# Side-chain substitutions in a minibinder against tartronate semialdehyde reductase

Target, bacterial tartronate semialdehyde reductase: MGGDKAIFDKYYDLMKAMAGSVVHTGEIGAGNVTKLANQVIVALNIAAMSEALTLATKAGVNPDLVYQAIRGGLAGSTVLDAKAPMVMDRNFKPGFRIDLHIKDLANALDTSHGVGAQLPLTAAVMEMMQALRADGLGTADHSALACYYEKLAKVEVTR

Starting binder, 65 residues: SDERLDIIFVLFLRALRKVRDNEESRRRIRRALSDFFNRYDDDDEEEAERLFNELKDFLLDYIAQ

The two are predicted to dock like this:
């Protein structure tokens, strides 16, 4: 066990040197891009959930019934299951803070400008998160994005 | 930093290749990467290094099998 760990440590040093060489070219690497893609999809899924549940609530339908009806189909996601209950229970203890998500989306937009990709929905969601930060919600869980929609529609998504 | 994310991704791909016939291990490895991405903040250097080393050691254990 100890000798195997020492061999693994040497292997790791070689792997680190190889990865460092790739980053030395000044190009954004695959790992960084993968994280940004993850943060884009998570943010957009939260925005879609927030908009849909706000719509349901404004229409007079219990959002928890809507959530349970749609969570097993194409509208379902790990984000929906993790965050819809938080919103409906008014639990915005982070998770992952809005401040941190703004930073990641800014990096995604910077990367998109550099490579010539267009992220219009990401830009919109980042502006929504910026509005929430201006309202003092920067340290709340990113599911507090629902509060953006709730303020405009003048409802709370509750169960 | 940027370097830690690229190192992690290389290790992640090699770990997945090592266990390509073990779906439970592949799910654990994917979940570990997702959890890392959703916690990692390079402005918090001490925590970022802790999370990096935790995931690095986890992935190296699979690679070494």
């Amino acid at each position: 066990m100890g000798g195997d760990k020492a061999i693994f440590d040497k292997y790791y040093d070689l792997m680190k040197a190889m990865a460092g060489s790739v980053v030395h070219t000044g190009e954004i690497g695959a790992g960084n891009v993968t994280k940004l893609a993850n943060q884009v999809i998570v943010a957009l899924n939260i925005a879609a959930m927030s908009e849909a549940l706000t719509l349901a609530t404004k229409a007079g339908v219990n959002p928890d019934l809507v959530y349970q009806a749609i969570r097993g189909g194409l509208a379902g996601s790990t984000v929906l299951d993790a965050k819809a209950p938080m919103v409906m229970d008014r639990n915005f203890k982070p998770g992952f803070r809005i401040d941190l998500h703004i930073k990641d989306l800014a990096n995604a937009l910077d990367t998109s400008h550099g490579v010539g990709a267009q992220l219009p929905l990401t830009a919109a969601v980042m502006e929504m998160m910026q509005a929430l930060r201006a309202d003092g919600l920067g340290t709340a869980d990113h599911s507090a994005l629902a509060c953006y929609y709730e303020k405009l529609a003048k409802v709370e998504v509750t169960r | 930093s940027d370097e830690r994310l690229d190192i992690i991704f290389v290790l992640f791909l090699r770990a997945l290749r090592k266990v390509r016939d073990n779906e439970e291990s592949r799910r654990r490895i994917r979940r570990a990467l997702s959890d890392f991405f959703n916690r990692y903040d390079d402005d918090d250097e001490e925590e970022a290094e802790r999370l990096f080393n935790e995931l690095k050691d986890f992935l190296l254990d699979y690679i070494a099998q």

The binder's first helix lies against target Tyr11 to Lys16 and Gly29 to Lys35. Its second helix meets target Thr34, Lys35 and Asn38, the following acidic loop reaches target Leu100 and Lys103, and its third helix rests on target Tyr11 and Tyr12. All structures and changes in binding described here are computed, not measured. Each variant is built from and compared with the incumbent, the best design so far.

## 1. Ile7Trp and Asp41Phe

Predicted affinity falls sharply with Ile7Trp and Asp41Phe. In the incumbent, binder Ile7 rests against target Lys16, while binder Asp41 touches target Leu100 and forms a salt bridge with Lys103. The variant cannot be placed reliably. Added bulk or lost charge could be responsible.

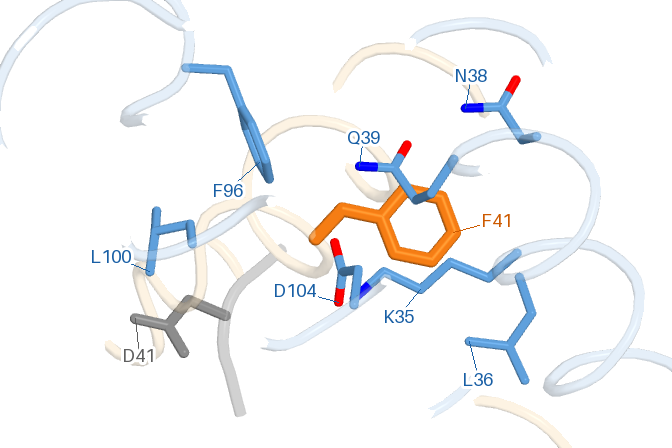
Asp41Phe overlaid on the earlier pose near target Phe96, Leu100 and Asp104, with the old side chain gray, the new one orange and target residues blue. Here and below, any dashes link polar atoms that lie close in one sampled model; the text counts only contacts that most of the models share.

## 2. Glu49Arg

Glu49Arg leaves predicted affinity essentially unchanged. The pose shifts, but neither side chain on helix 3 engages the target consistently, which may explain why the charge reversal is tolerated. The starting design stays.

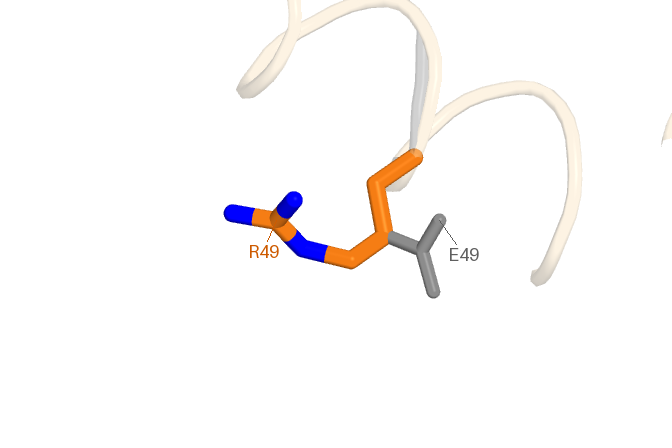
Glu49Arg, with the old binder overlaid on the new pose and no target residue close enough to draw.

## 3. Asp6Asn

With Asp6Asn, predicted affinity falls steeply, and no dependable pose emerges. Binder Asp6 sits against target Gly29 and hydrogen-bonds to Asn32 and the backbone of Gly31 and Asn32. Backbone NH groups at the start of a helix suit a carboxylate, so the similarly sized but neutral amide is probably a poor replacement.

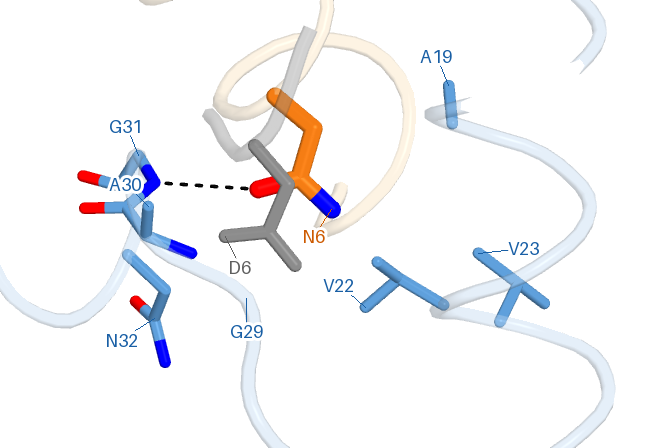
Asp6Asn beside target Gly29, Gly31 and Asn32.

## 4. Asp6Gly

Asp6Gly also brings a large fall in predicted affinity and leaves the pose uncertain. Glycine has no side chain to accept hydrogen bonds from target Gly31 and Asn32, supporting the inference that the carboxylate anchors helix 1.

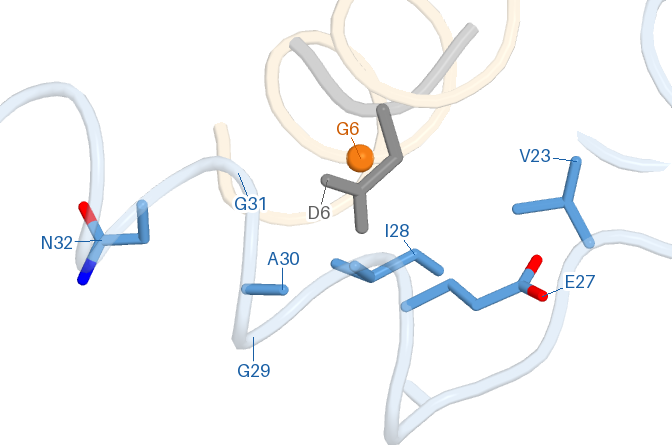
Asp6Gly near target Gly29, Ala30, Gly31 and Asn32.

## 5. Leu5Asp

Predicted affinity falls with Leu5Asp. Binder Leu5 lies against target Asn32 and Lys35, whereas aspartate meets Gly31 and Asn32 in a shifted pose. Binder Asp2 and Asp6 each lose a hydrogen bond to target Asn32, although new contacts form elsewhere. Position 5 seems to need nonpolar surface, despite the nearby lysine.

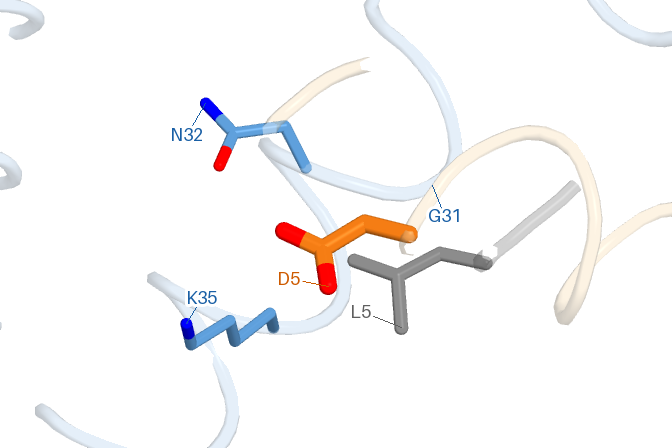
Leu5Asp among target Gly31, Asn32 and Lys35.

## 6. Asn38Asp

Asn38Asp on binder helix 2 makes predicted affinity fall. The original amide hydrogen-bonds to target Asn38, while aspartate only grazes that residue, Val42 and Phe96. A carboxylate cannot donate a hydrogen bond and may be uncomfortable beside these nonpolar neighbors.

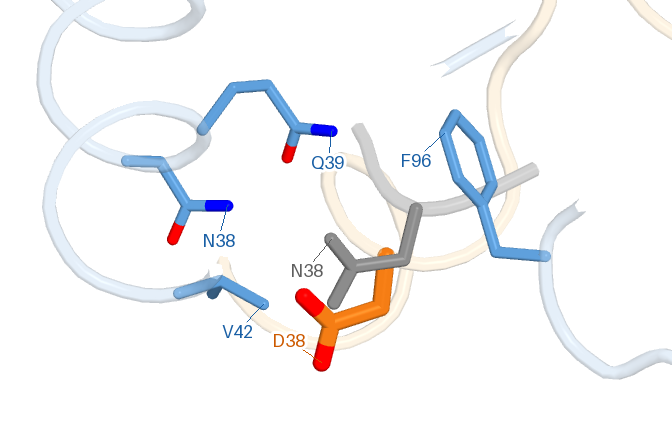
Binder Asn38Asp facing target Asn38, Val42 and Phe96.

## 7. Phe37Ile and Ile63Val

Combining Phe37Ile with Ile63Val causes predicted affinity to fall. Binder Phe37 spans target Thr34, Lys35 and Asn38, but isoleucine misses Thr34. On helix 3, the shorter Val63 loses the contact with target Tyr11. Both substitutions remove nonpolar surface, and either could explain the result.

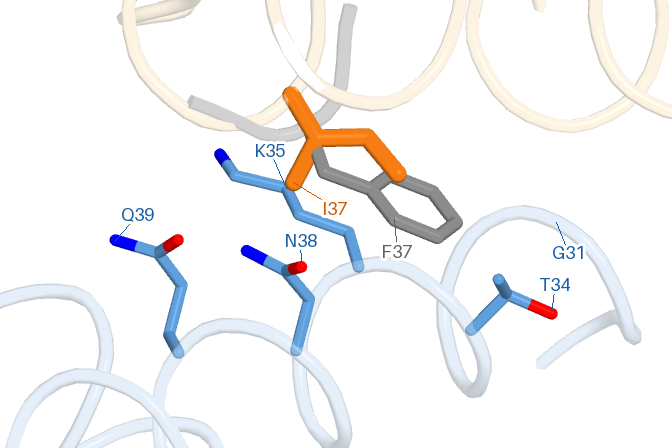
Phe37Ile against target Thr34, Lys35 and Asn38.

## 8. Leu5Phe

Predicted affinity rises with Leu5Phe, and this variant becomes the incumbent. The ring keeps leucine's contacts with target Asn32 and Lys35 and extends to Gly31, plausibly covering the helix more fully. In the binder's loop, Asp41 trades its salt bridge with target Lys103 for one with Arg97, which Asp43 also reaches.

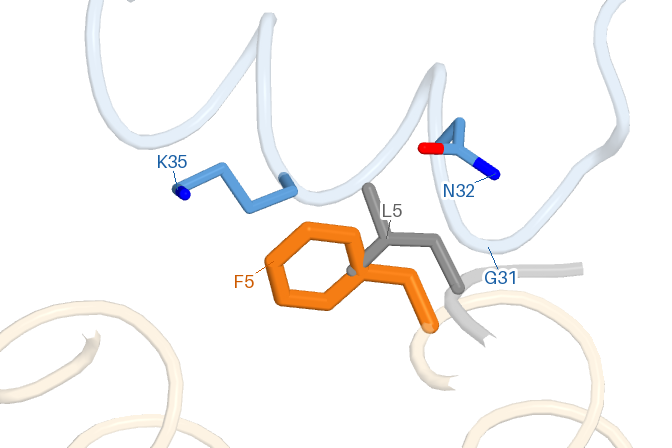
Leu5Phe beside target Gly31, Asn32 and Lys35.

## 9. Arg14Glu

Predicted affinity holds steady with Arg14Glu. Binder Arg14 rests on target Tyr11 and hydrogen-bonds to it, while glutamate merely brushes it. That interaction apparently contributes little. The substitution is not kept.

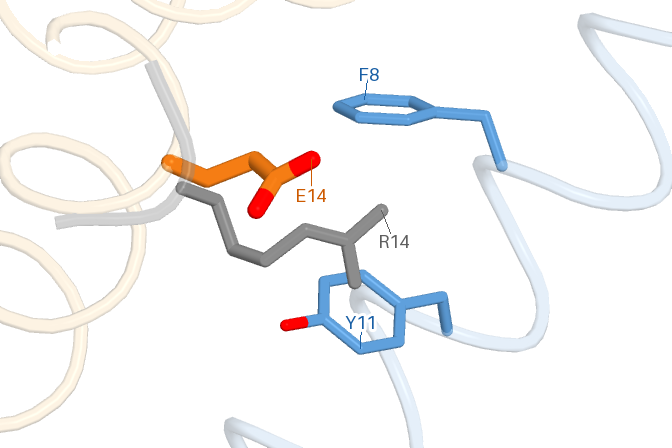
Arg14Glu near target Phe8 and Tyr11.

## 10. Asp6Arg, Phe37Tyr and Asp42Leu

Together, Asp6Arg, Phe37Tyr and Asp42Leu produce a steep fall in predicted affinity, with no reliable pose. They remove the carboxylate bonded to target Gly31 and Asn32, add a hydroxyl to the ring lying along target Lys35, and remove a negative charge near target Asp104. Variants 3 and 4 make Asp6Arg the leading suspect, though it is not isolated.

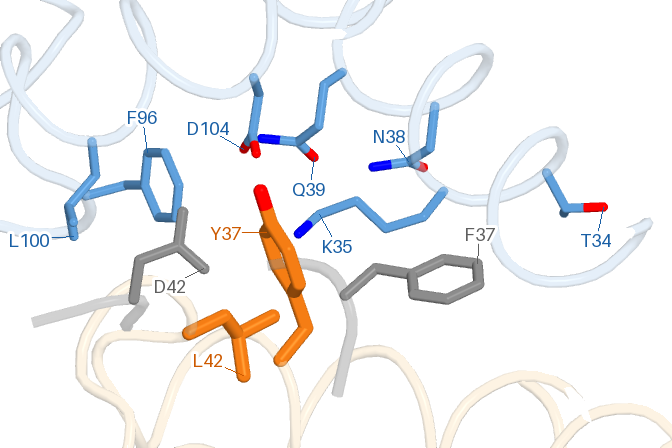
Phe37Tyr and Asp42Leu overlaid on the earlier pose near target Lys35, Asn38 and Asp104.

## 11. Leu11Ile

Leu11Ile has no appreciable effect on predicted affinity. Binder Leu11 touches target Tyr12 and Met15, whereas its isomer makes no lasting contact. This packing on helix 1 appears dispensable, and the incumbent stands.

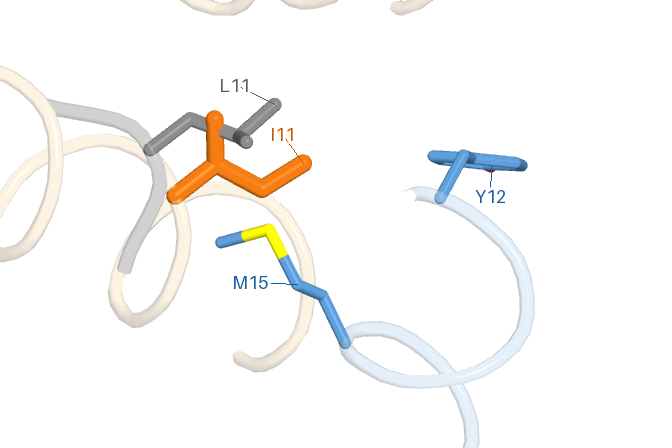
Leu11Ile beside target Tyr12 and Met15.

## 12. Glu3Pro and Leu33Tyr

With Glu3Pro and Leu33Tyr, predicted affinity rises, and both are carried forward. Binder Glu3 only skims target Lys16, Ala19, Gly20 and Val23, while proline, often suited to a helix's first turn, settles against target Asp4 and Ile7. On helix 2, Tyr33 reaches target Thr34, which leucine did not hold. Binder Phe5 loses touch with target Gly31. Either new side chain could supply the gain.

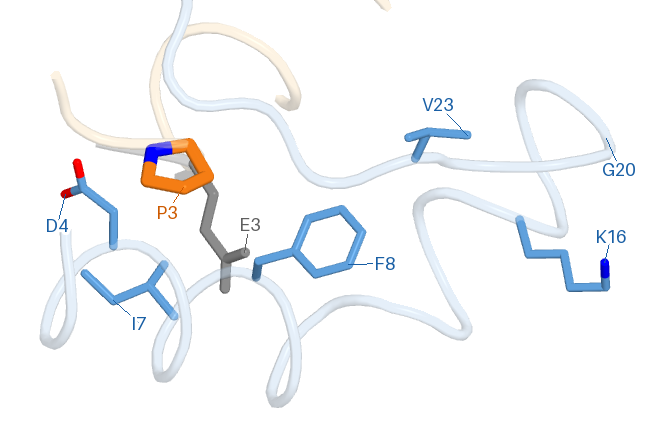
Glu3Pro near target Asp4, Ile7, Lys16 and Val23.

## 13. Phe52Tyr

Predicted affinity falls when Phe52Tyr is introduced on helix 3. Binder Phe52 now lies against target Tyr11, but tyrosine has no stable partner and the pose shifts. The added hydroxyl may be hard to accommodate in this aromatic contact.

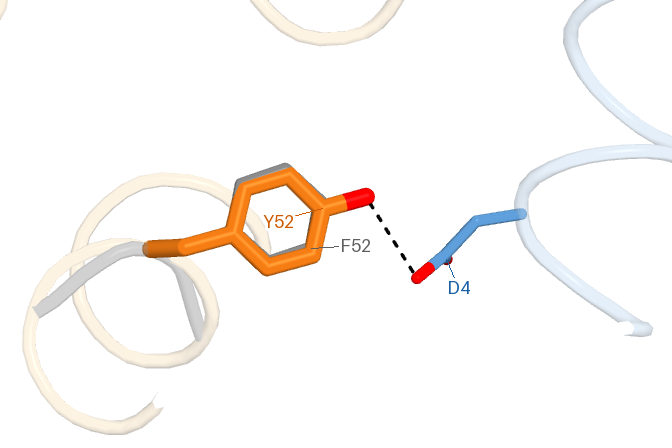
Phe52Tyr near target Asp4, with the old binder overlaid on the new pose.

## 14. Phe5Leu

Under the reversion Phe5Leu, predicted affinity falls, in agreement with variant 8. Both side chains contact target Asn32 and Lys35, so their partners alone do not explain the difference. Elsewhere, binder Ser1 leaves target Asn32, and binder Asp41 switches from target Arg97 to Lys103. Phe5 stays.

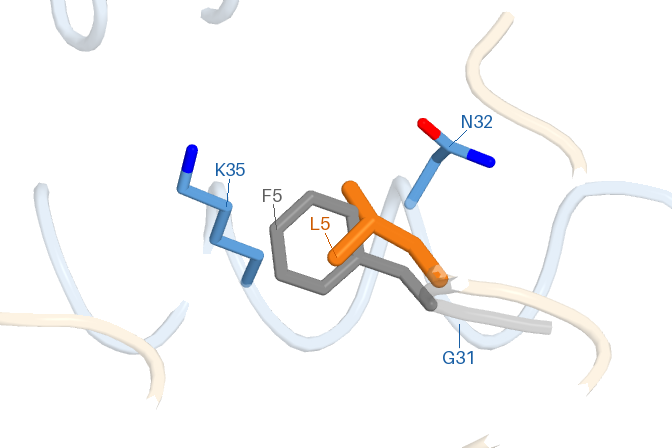
Phe5Leu next to target Gly31, Asn32 and Lys35.

## 15. Glu49Arg

Glu49Arg, made in the current incumbent, causes a fall in predicted affinity. Binder Glu49 here forms a salt bridge with target Lys10 and both touches and hydrogen-bonds to Tyr11. Arginine keeps none of this and may be repelled by the lysine. The contrast with variant 2 suggests that the charge matters only once the pose brings it to the target.

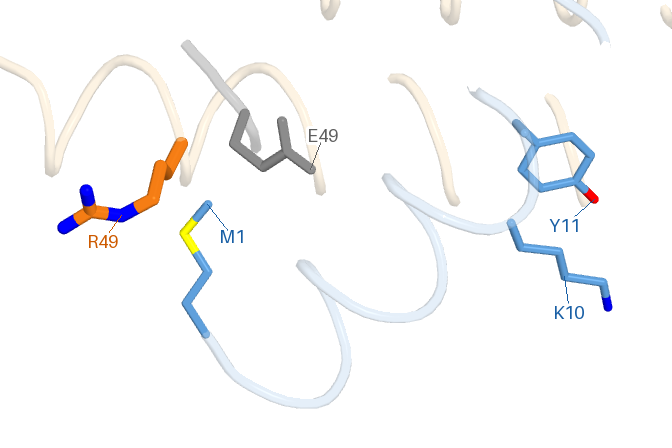
Glu49Arg near target Met1, Lys10 and Tyr11.

## 16. Ile7Pro, Phe37Leu and Asp43Gly

A large fall in predicted affinity follows Ile7Pro, Phe37Leu and Asp43Gly. Binder Pro7 keeps target Met15 but loses Tyr11, and a proline this far into helix 1 may distort it. Binder Leu37 gives up target Thr34, retains Lys35 and Asn38, and adds a backbone hydrogen bond to Lys35. Binder Gly43 forfeits the salt bridges to target Arg97 and Lys103. The individual effects cannot be separated.

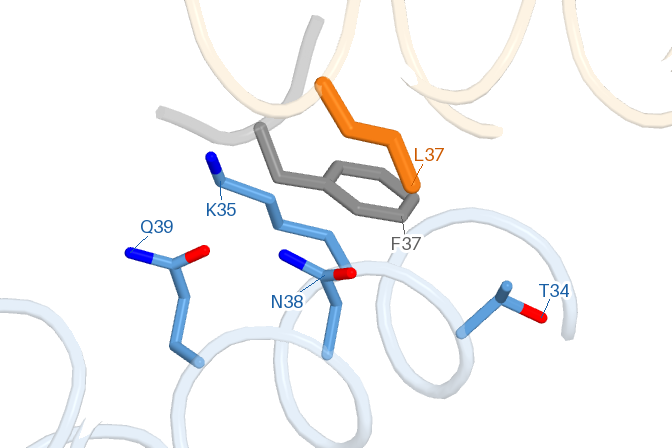
Phe37Leu alongside target Thr34, Lys35 and Asn38.

## 17. Phe5Leu, Phe9Trp and Phe37Leu

Phe5Leu, Phe9Trp and Phe37Leu together make predicted affinity rise, and all are kept. Binder Leu5 still meets target Asn32 and Lys35. The larger Trp9 retains target Ala30 and Gly31 and adds Thr34, which binder Leu37 vacates while forming its backbone hydrogen bond to Lys35. Binder Tyr40 also bonds to target Lys35, and binder Asp42 pairs with target Lys103. Since Phe5Leu alone was unfavorable, the gain probably comes from the other substitutions or from the combination.

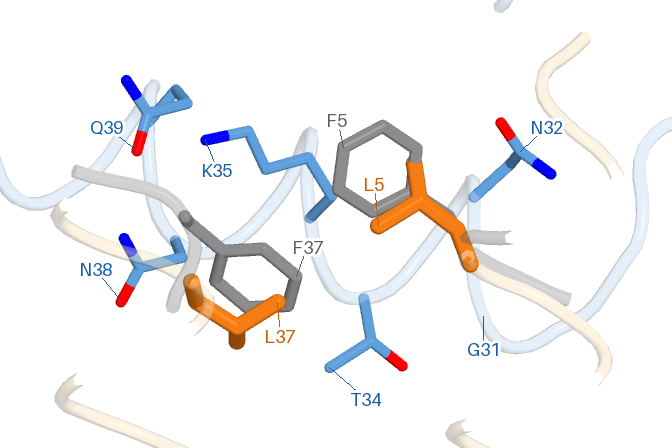
Phe37Leu and Phe5Leu near target Asn32, Thr34, Lys35 and Asn38.

## The resulting design

Variant 17 is the best overall, with a confidently modelled interface and a predicted affinity far above the start. It carries Glu3Pro, Phe9Trp, Leu33Tyr and Phe37Leu, with leucine restored at position 5.

Final binder: SDPRLDIIWVLFLRALRKVRDNEESRRRIRRAYSDFLNRYDDDDEEEAERLFNELKDFLLDYIAQ

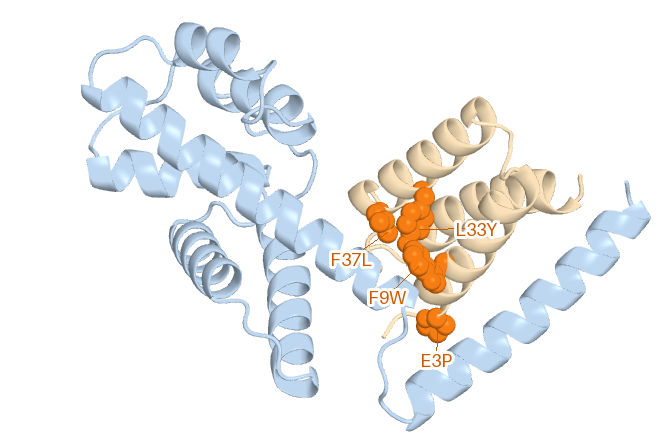
The final complex, with the target pale blue, the binder pale orange and side chains that differ from the start as orange spheres.

## What the target favors

The predictions most clearly favor aspartate at binder position 6, accepting hydrogen bonds from target Gly31 and Asn32. Around it, they favor nonpolar coverage of target Ala30 to Asn38. Phenylalanine is preferred at binder position 5 as a single change, while leucine serves alongside Trp9 and Leu37. Binder Pro3 and Tyr33 are favored as a pair.

Binder position 38 is better as an amide than an acid, and position 52 as phenylalanine than tyrosine. The acidic binder loop at 41 to 43 complements target Arg97 and Lys103, although its substitutions were never tested alone. Binder positions 11 and 14 tolerate the changes tried.

The predictions argue against replacing binder Asp6, placing an acid at position 5, or putting arginine at 49 when it faces target Lys10. Tryptophan or proline at binder position 7 also warrants caution, as each appears only in a strongly disfavored combination.